# Designing a minibinder for an RsbRD N-terminal domain

The target is the bacterial RsbT co-antagonist protein RsbRD N-terminal domain-containing protein.

Target sequence: MGDMIYQKLVDLIQDNADQLTKRLMRDILGREETKSYKTLPEKEVYWRVFDVYSRLDSWLSKDKEKGEIKLHYTELGKKRFHENIPLSDLVMTLLLIKRHLWIYVMENQFYDSSFELSRALELNNKVVLFFDRAIYFAVMGYEDEMRKSLNKAV

Starting binder: MKFLSLEEIIEKQFPGLEKSVVEEMKEEVKKVLGDRYEEKLEDFWFLAGEVYNILLTAYKKYLKEKEQ

The predicted pose of the binder on its target:
């Protein structure tokens, strides 16, 4: 059973995923730390970011999502390696996706007296866990692909 | 997009608070974060989730004290 307040916070992000994605895209394309993303197909980057925000409940739910997170973000890391995106730019982009999530919550959700602190802590813990795993697997995929490419050159 | 100040965030999250209460909540964020606190917020907002939880905790404490 979902907590109505927890679900309201998740729904805020999911229902506004297009706006959030556009804000994130403007940020990463305009900042030095991630400007390599200008070389990527804009629609592909858009849909990958949109998938995080629009399916947030799915990405945050259940221990079983570990396998999907692993597969998805390992593949992303391999893809970004072949696209010549620096690893630091990939990692910064994932961190910025997390940052924009919380900025949006703080800009658009206000507290009322029925809101439970444990619900906000639960959401924060799940968001941290998801992004920690996503970054770890993206780095692993990137490094694995780099090692394969070096071995082929020999 | 320009990042809102901590004061602007508090006023948006908890409308109608007196300025003294807003200042108390800002001080709580500074207390908990210590050396990690930043008035100008771009790098600070990598801590946005943590700040949100600190603010909610401070506000619930304020409401409890107000009821007494």
């Amino acid at each position: 059973m979902g907590d109505m307040i927890y679900q309201k916070l998740v729904d805020l992000i999911q229902d506004n995923a297009d706006q959030l994605t556009k804000r994130l895209m403007r940020d990463i394309l305009g900042r030095e730390e991630t400007k390599s993303y200008k070389t990527l197909p804009e629609k592909e980057v858009y849909w990958r970011v949109f998938d995080v925000y629009s399916r947030l409940d799915s990405w945050l739910s259940k221990d079983k999502e570990k396998g999907e997170i692993k597969l998805h973000y390992t593949e992303l890391g391999k893809k970004r390696f072949h696209e010549n995106i620096p690893l630091s730019d990939l990692v910064m982009t994932l961190l910025l996706i997390k940052r924009h999530l919380w900025i949006y919550v703080m800009e658009n959700q206000f507290y009322d007296s029925s809101f439970e602190l444990s619900r906000a802590l639960e959401l924060n813990n799940k968001v941290v866990l998801f992004f920690d795993r996503a970054i770890y697997f993206a780095v692993m995929g990137y490094e694995d692909e780099m090692r394969k490419s070096l071995n082929k050159a020999v | 997009m320009k990042f809102l100040s901590l004061e602007e965030i508090i006023e948006k999250q908890f409308p109608g608070l007196e300025k003294s209460v807003v200042e108390e909540m800002k001080e709580e964020v500074k207390k908990v974060l210590g050396d990690r606190y930043e008035e100008k917020l771009e790098d600070f907002w990598f801590l946005a989730g943590e700040v949100y939880n600190i603010l909610l905790t401070a506000y619930k404490k304020y409401l409890k004290e107000k009821e007494q």

Every structure and outcome here is computed, and none has been checked by experiment.

## Helices 1 and 3 and the N-terminal loop

We begin with E11V and Q13D in the binder's first helix, plus K60G in its third. Relative to the baseline, our best design so far, this variant is predicted to bind worse. Neither it nor the starting binder settles reliably on the target, so we have no contacts to explain the difference.

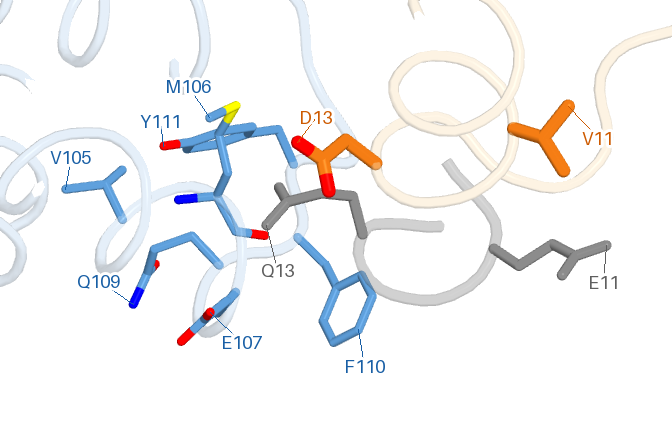
Q13D and E11V near target M106, E107 and Y111, with old side chains in gray, new ones in orange and target residues in blue. Throughout, dashed lines are the polar contacts of just the one model drawn; only those that persist from model to model count as bonds in the text.

Next come F46Y, L56F and Y59F, all in helix 3. From what the model says, they likely diminish binding. Moving hydroxyl groups around and adding an aromatic ring still leaves the placement uncertain, and we keep the starting sequence.

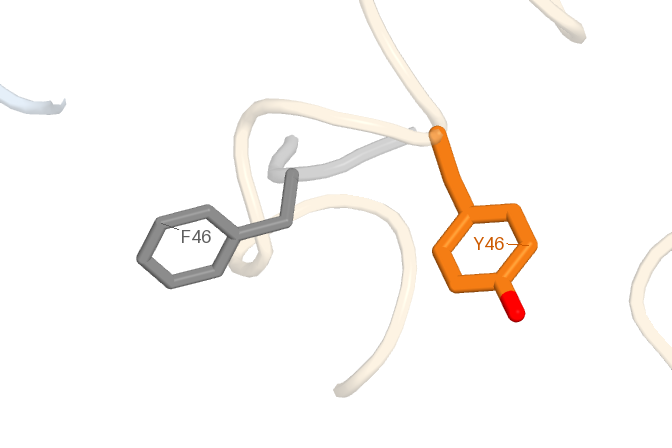
F46Y, with the old binder laid onto the new pose and no target residue close enough to draw.

Now take F3Y in the N-terminal loop and Q13L in helix 1. Against the baseline, the pair likely wins on predicted binding, and a defined interface appears. Binder Y3 lies against target R99 and I103 and hydrogen-bonds to R99. Binder L13 rests on target M106 and Y111, making a backbone-to-backbone hydrogen bond with the latter.

Both make chemical sense: tyrosine offers arginine a polar partner, and leucine suits a greasy surface better than glutamine does. We cannot divide the credit, and both go into the new baseline.

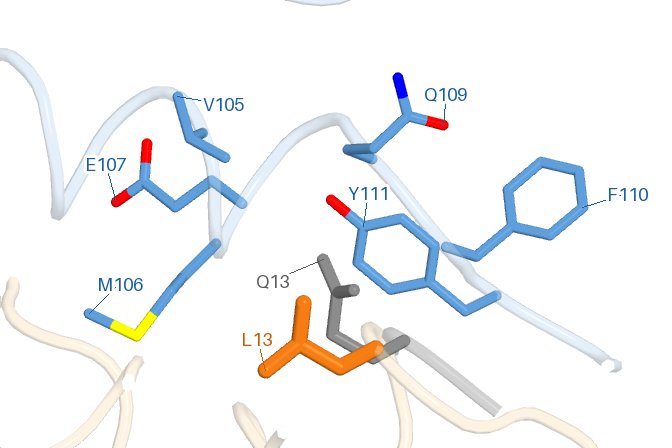
Q13L beside target M106, F110 and Y111.

## The face of helix 3 and its neighbours

The binder with F46M and L63H is predicted to underperform the baseline badly. Binder F46 had been lying on target M92, and binder L63 on target S113 and S114. With a flexible chain replacing the ring and a polar histidine replacing the leucine, there is no dependable pose. Either edit could be responsible.

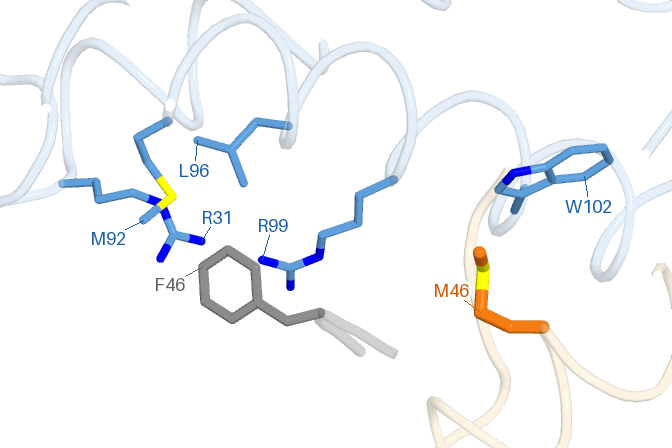
F46M laid onto the earlier design's pose, near target M92, L96 and R99.

For W45Y with Y52M, the predicted call is much worse. In the baseline, binder W45 covers target I103 and M106, while binder Y52 touches target W102, V105, M106 and Y111 and hydrogen-bonds to Y111. The variant has no clear placement, plausibly because this hydrophobic patch needs broad aromatic surfaces.

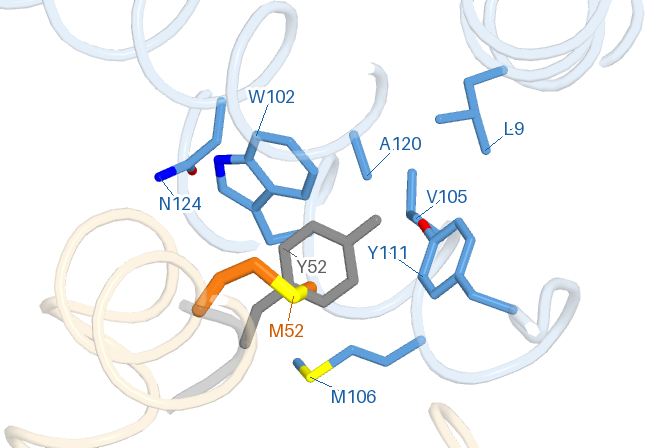
Y52M among target W102, V105, M106 and Y111.

Consider K12L, G49I and L56Y. Relative to the baseline, this variant is expected to bind far worse, and the docking becomes uncertain. Binder K12 had rested against target E107, G49 had grazed target W102 and N124, and L56 had nestled against target Y111, A120 and L121. The edits remove a positive charge beside an acid and add bulk in two places, where crowding is a reasonable suspicion.

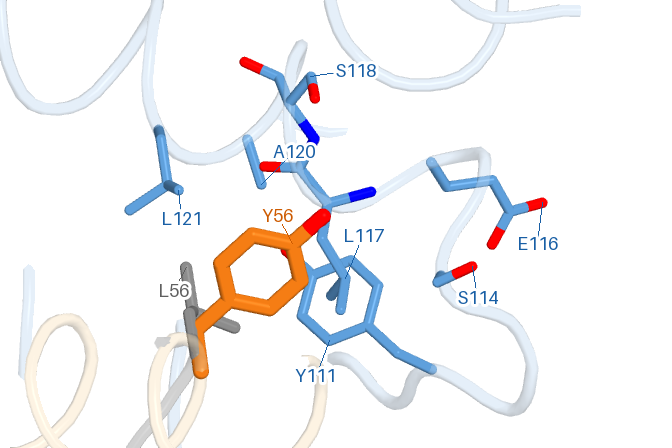
L56Y laid onto the earlier design's pose, near target Y111, L117, A120 and L121.

L4V, A48V and N53Q each change a side chain by only a carbon or two. From what the model says, they likely diminish binding sharply. Binder L4 had met target E107, N53 had met target L121, and A48 had only brushed the target around W102 and I103. No reliable pose remains, which may mean the fit has little tolerance for changes of shape.

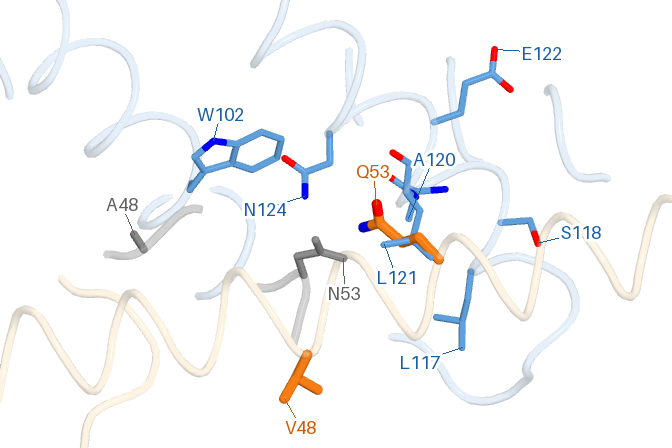
A48V and N53Q laid onto the earlier design's pose, near target W102, L121 and N124.

## Helix 1 and the ends of helix 3

Now we try M1Q, L13K and Y59V. Against the baseline, this variant likely loses on computed binding by a wide margin. Binder M1 had leaned on target H100, and Y59 on target Y111 and L117. Both give up hydrophobic surface, while K13 brings a charge to the spot facing target M106 and Y111. Any of these could explain why the model no longer places the binder with confidence.

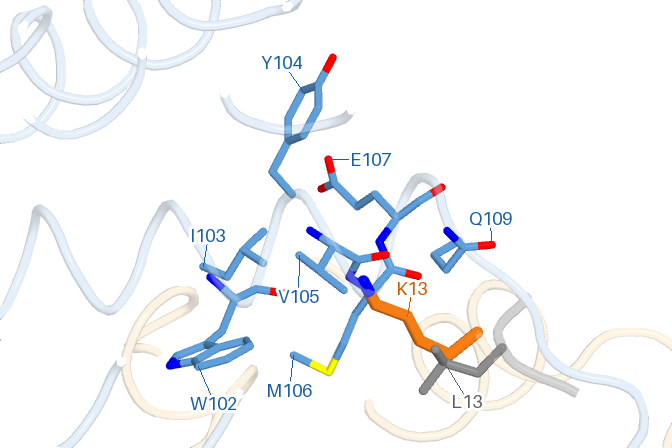
L13K laid onto the earlier design's pose, near target V105, M106 and E107.

The binder with L13M, E42D and K60Q is predicted to outbind the baseline by a long way. Binder M13 keeps the leucine's packing and backbone hydrogen bond. At binder position 42, glutamate offered just a backbone hydrogen bond to target R99; the shorter aspartate keeps it and forms salt bridges with target R31 and R99. Binder Q60 stays against target L117, without the lysine's hydrogen bond to target S118.

Elsewhere, binder M1 reaches target D27 and binder Y59 reaches target F115, while binder L63 leaves target S114. The salt bridges are an attractive explanation, but the edits arrive together. We carry all three forward.

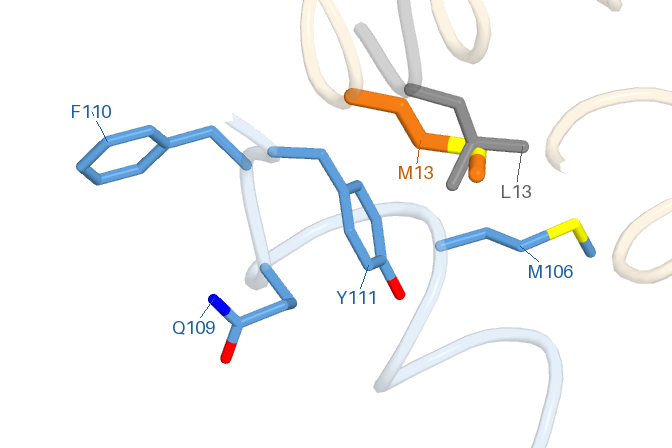
L13M next to target M106, F110 and Y111.

## The hydrophobic centre and the loops beside it

For W45S, Y52V and N53F, the predicted call is far worse, with no settled pose. Binder W45 had been lying on target R99, and Y52 on the patch around target W102. Binder N53 had touched target L121 and hydrogen-bonded to target N124, which phenylalanine's side chain cannot do. Shrinking both aromatics again looks costly, though the lost amide may matter too.

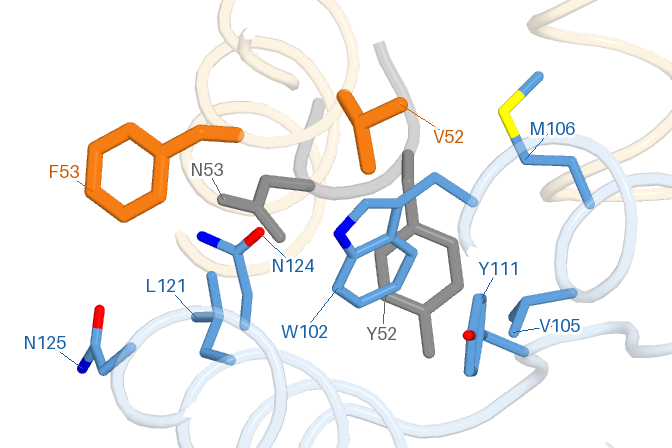
Y52V and N53F near target W102, Y111, L121 and N124.

L4G and P15A both fall in binder loops. Relative to the baseline, this variant is predicted to bind much worse. Binder L4 had rested on target E107 and P15 on target F110; now the binder's position is uncertain. Besides trimming contact surface, removing proline and adding glycine both loosen a backbone, which could make it costlier to hold in place.

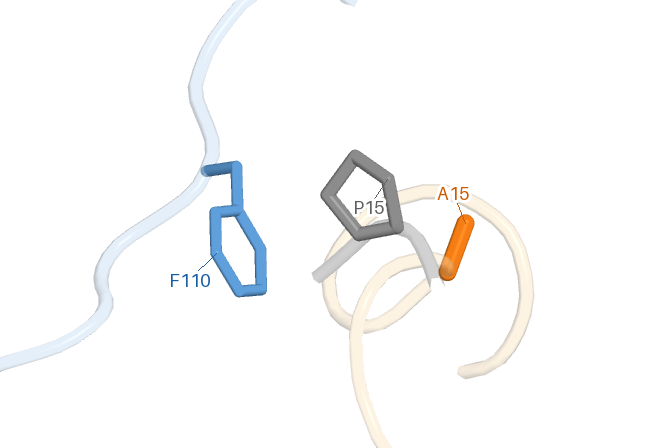
P15A beside target F110.

Next are M13G, D42K and G49A. From what the model says, they likely diminish binding greatly, and no trustworthy pose survives. Glycine removes the side chain that covered target M106 and Y111. Lysine puts a positive charge where binder D42 paired with target R31 and R99. Alanine adds a methyl where binder G49 came close enough for a backbone hydrogen bond to target N124. Each is a plausible cause.

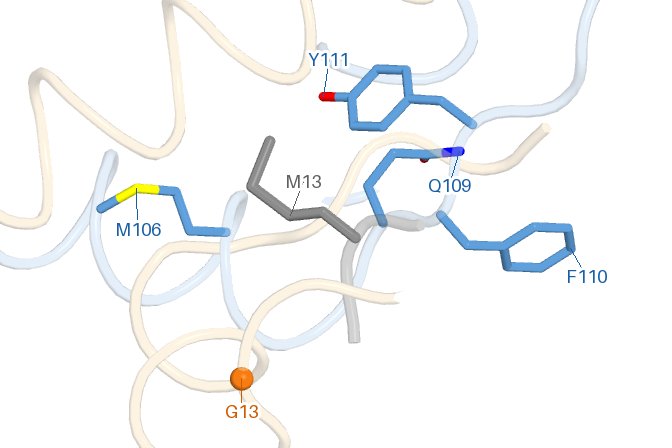
M13G laid onto the earlier design's pose, near target M106, F110 and Y111.

Take K12F with F46L. Against the baseline, the pair likely loses heavily on modelled binding. Binder K12 had sat against target E107, and F46 against target M92, L95 and R99. The variant finds no convincing placement. A phenyl ring seems a poor neighbour for glutamate, and leucine may be too small to replace F46.

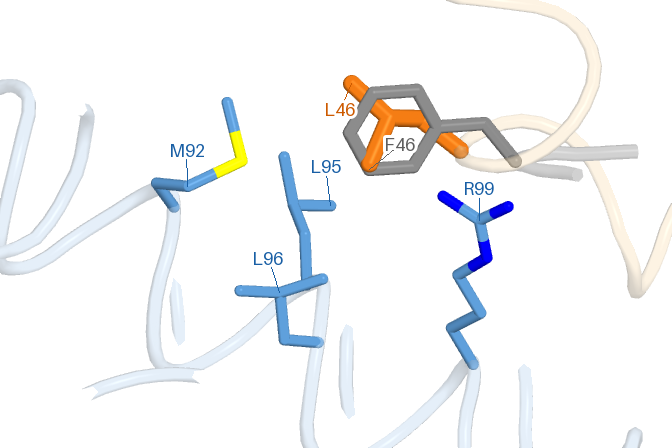
F46L facing target M92, L95, L96 and R99.

The binder with M13E and G49Q is expected to underperform the baseline severely. It brings an acid to the greasy surface of target M106 and Y111, and a long side chain to the close approach at target N124. Again the pose is unresolved. Every replacement of binder G49 so far has fared badly, though always alongside other edits.

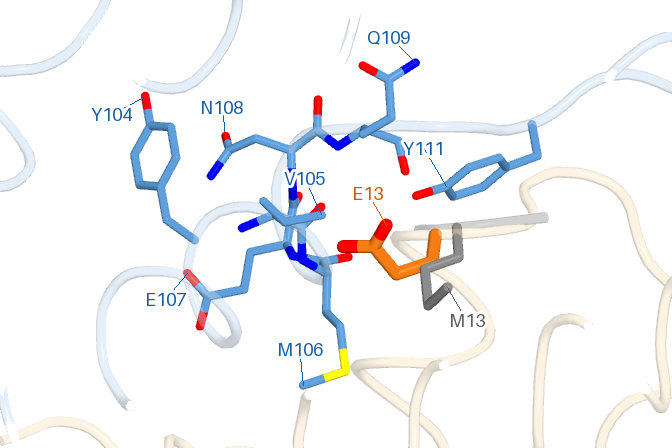
M13E laid onto the earlier design's pose, near target M106, E107 and Y111.

## The edges of the interface

For Q60K alone, the predicted call is much worse. Binder Q60 had rested on target L117, whereas the restored lysine makes no steady contact. Binder N53 also loses its hydrogen bond to target N124, and binder Y59 leaves target F115, although binder Y3 gains a hydrogen bond to target R31.

This isolates position 60 and suggests that glutamine contributed to the earlier three-edit gain. Lysine did touch target L117 in an earlier baseline, so the inference is that a neutral amide seats this end of the helix better in the present sequence.

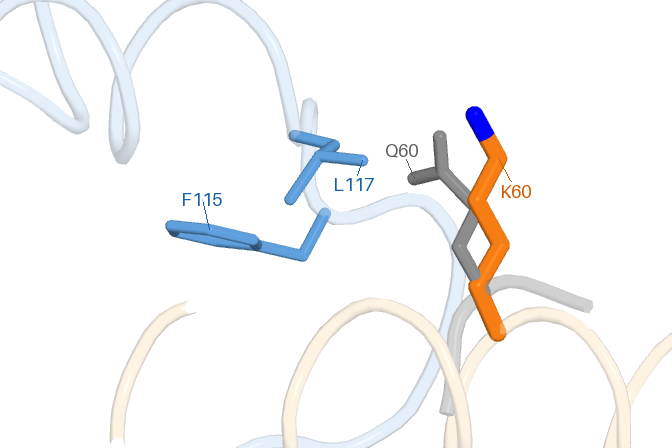
Q60K near target F115 and L117.

Now I9M, in helix 1. Relative to the baseline, this variant is predicted to bind better. Isoleucine touched target M106; the longer, unbranched methionine reaches target E107 as well. Binder Y3 gains hydrogen bonds to target D27 and R31.

There are costs: binder M13 and Y52 lose their hydrogen bonds to target Y111, binder P15 leaves target F110, and binder D42 comes near the like charge of target E33. The gain belongs to this edit, perhaps through a small reseating of the whole binder, and we keep it.

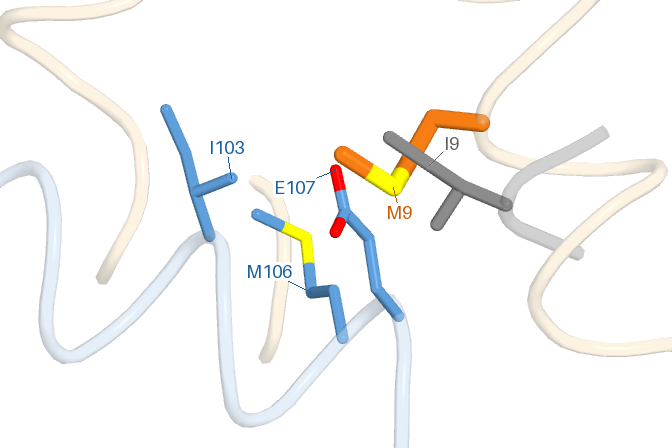
I9M beside target I103, M106 and E107.

Then come M13T, F46L and L56M. From what the model says, they likely diminish binding substantially. Binder T13 hydrogen-bonds to the backbone of target M106 but gives up methionine's packing on target M106 and Y111. Binder L46 loses target M92 and L95 and only skims R99, while binder M56 loses target F115 and scarcely meets Y111.

Binder F14, W45 and G49 also lose contacts with target Y111, I103 and N124, respectively. The new hydrogen bond apparently cannot pay for so much lost packing.

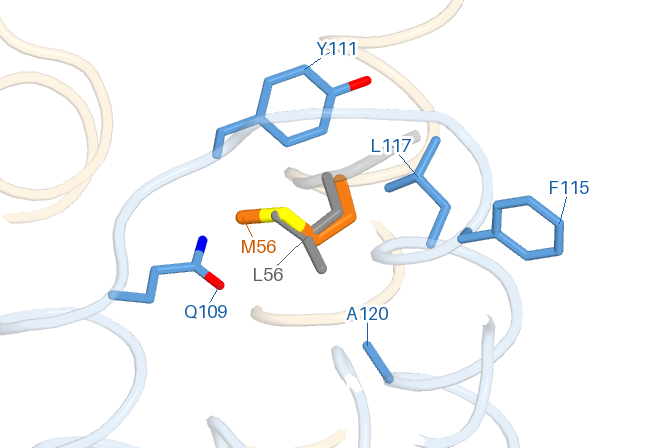
L56M near target Y111, F115 and L117.

## What this target wants

The best design is the one that gained I9M. It carries F3Y, I9M, Q13M, E42D and K60Q, has a confidently modelled interface, and is predicted to bind far better than the start.

Final binder: MKYLSLEEMIEKMFPGLEKSVVEEMKEEVKKVLGDRYEEKLDDFWFLAGEVYNILLTAYQKYLKEKEQ

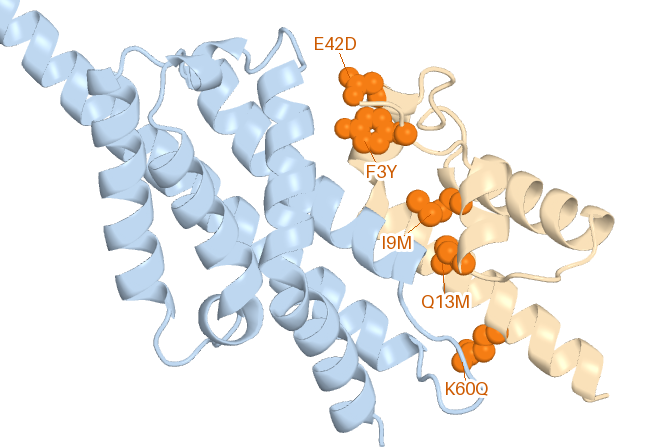
The final complex, with the target pale blue, the binder pale orange and side chains that differ from the start as orange spheres.

The predictions favor broad hydrophobic cover of target W102, I103, V105, M106 and Y111. The binder supplies it with aromatic W45 and Y52 and flexible methionines at 9 and 13. On either side, binder F46 covers target M92 and L95, and binder L56 meets target Y111 and F115.

Around that centre, they favor a tyrosine at binder position 3 to hydrogen-bond with target D27, R31 and R99, and a short acid at 42 to pair with those arginines. They also favor keeping glycine at binder position 49, close to target N124, and lysine at 12, beside target E107.

The predictions argue against charged or very small residues at binder position 13, a positive charge at 42, smaller side chains at 45, 46 and 52, added bulk at 49, and lysine at 60. Only methionine at 9 and glutamine at 60 are supported by single edits; the other preferences are inferred from contacts and from edits made in groups.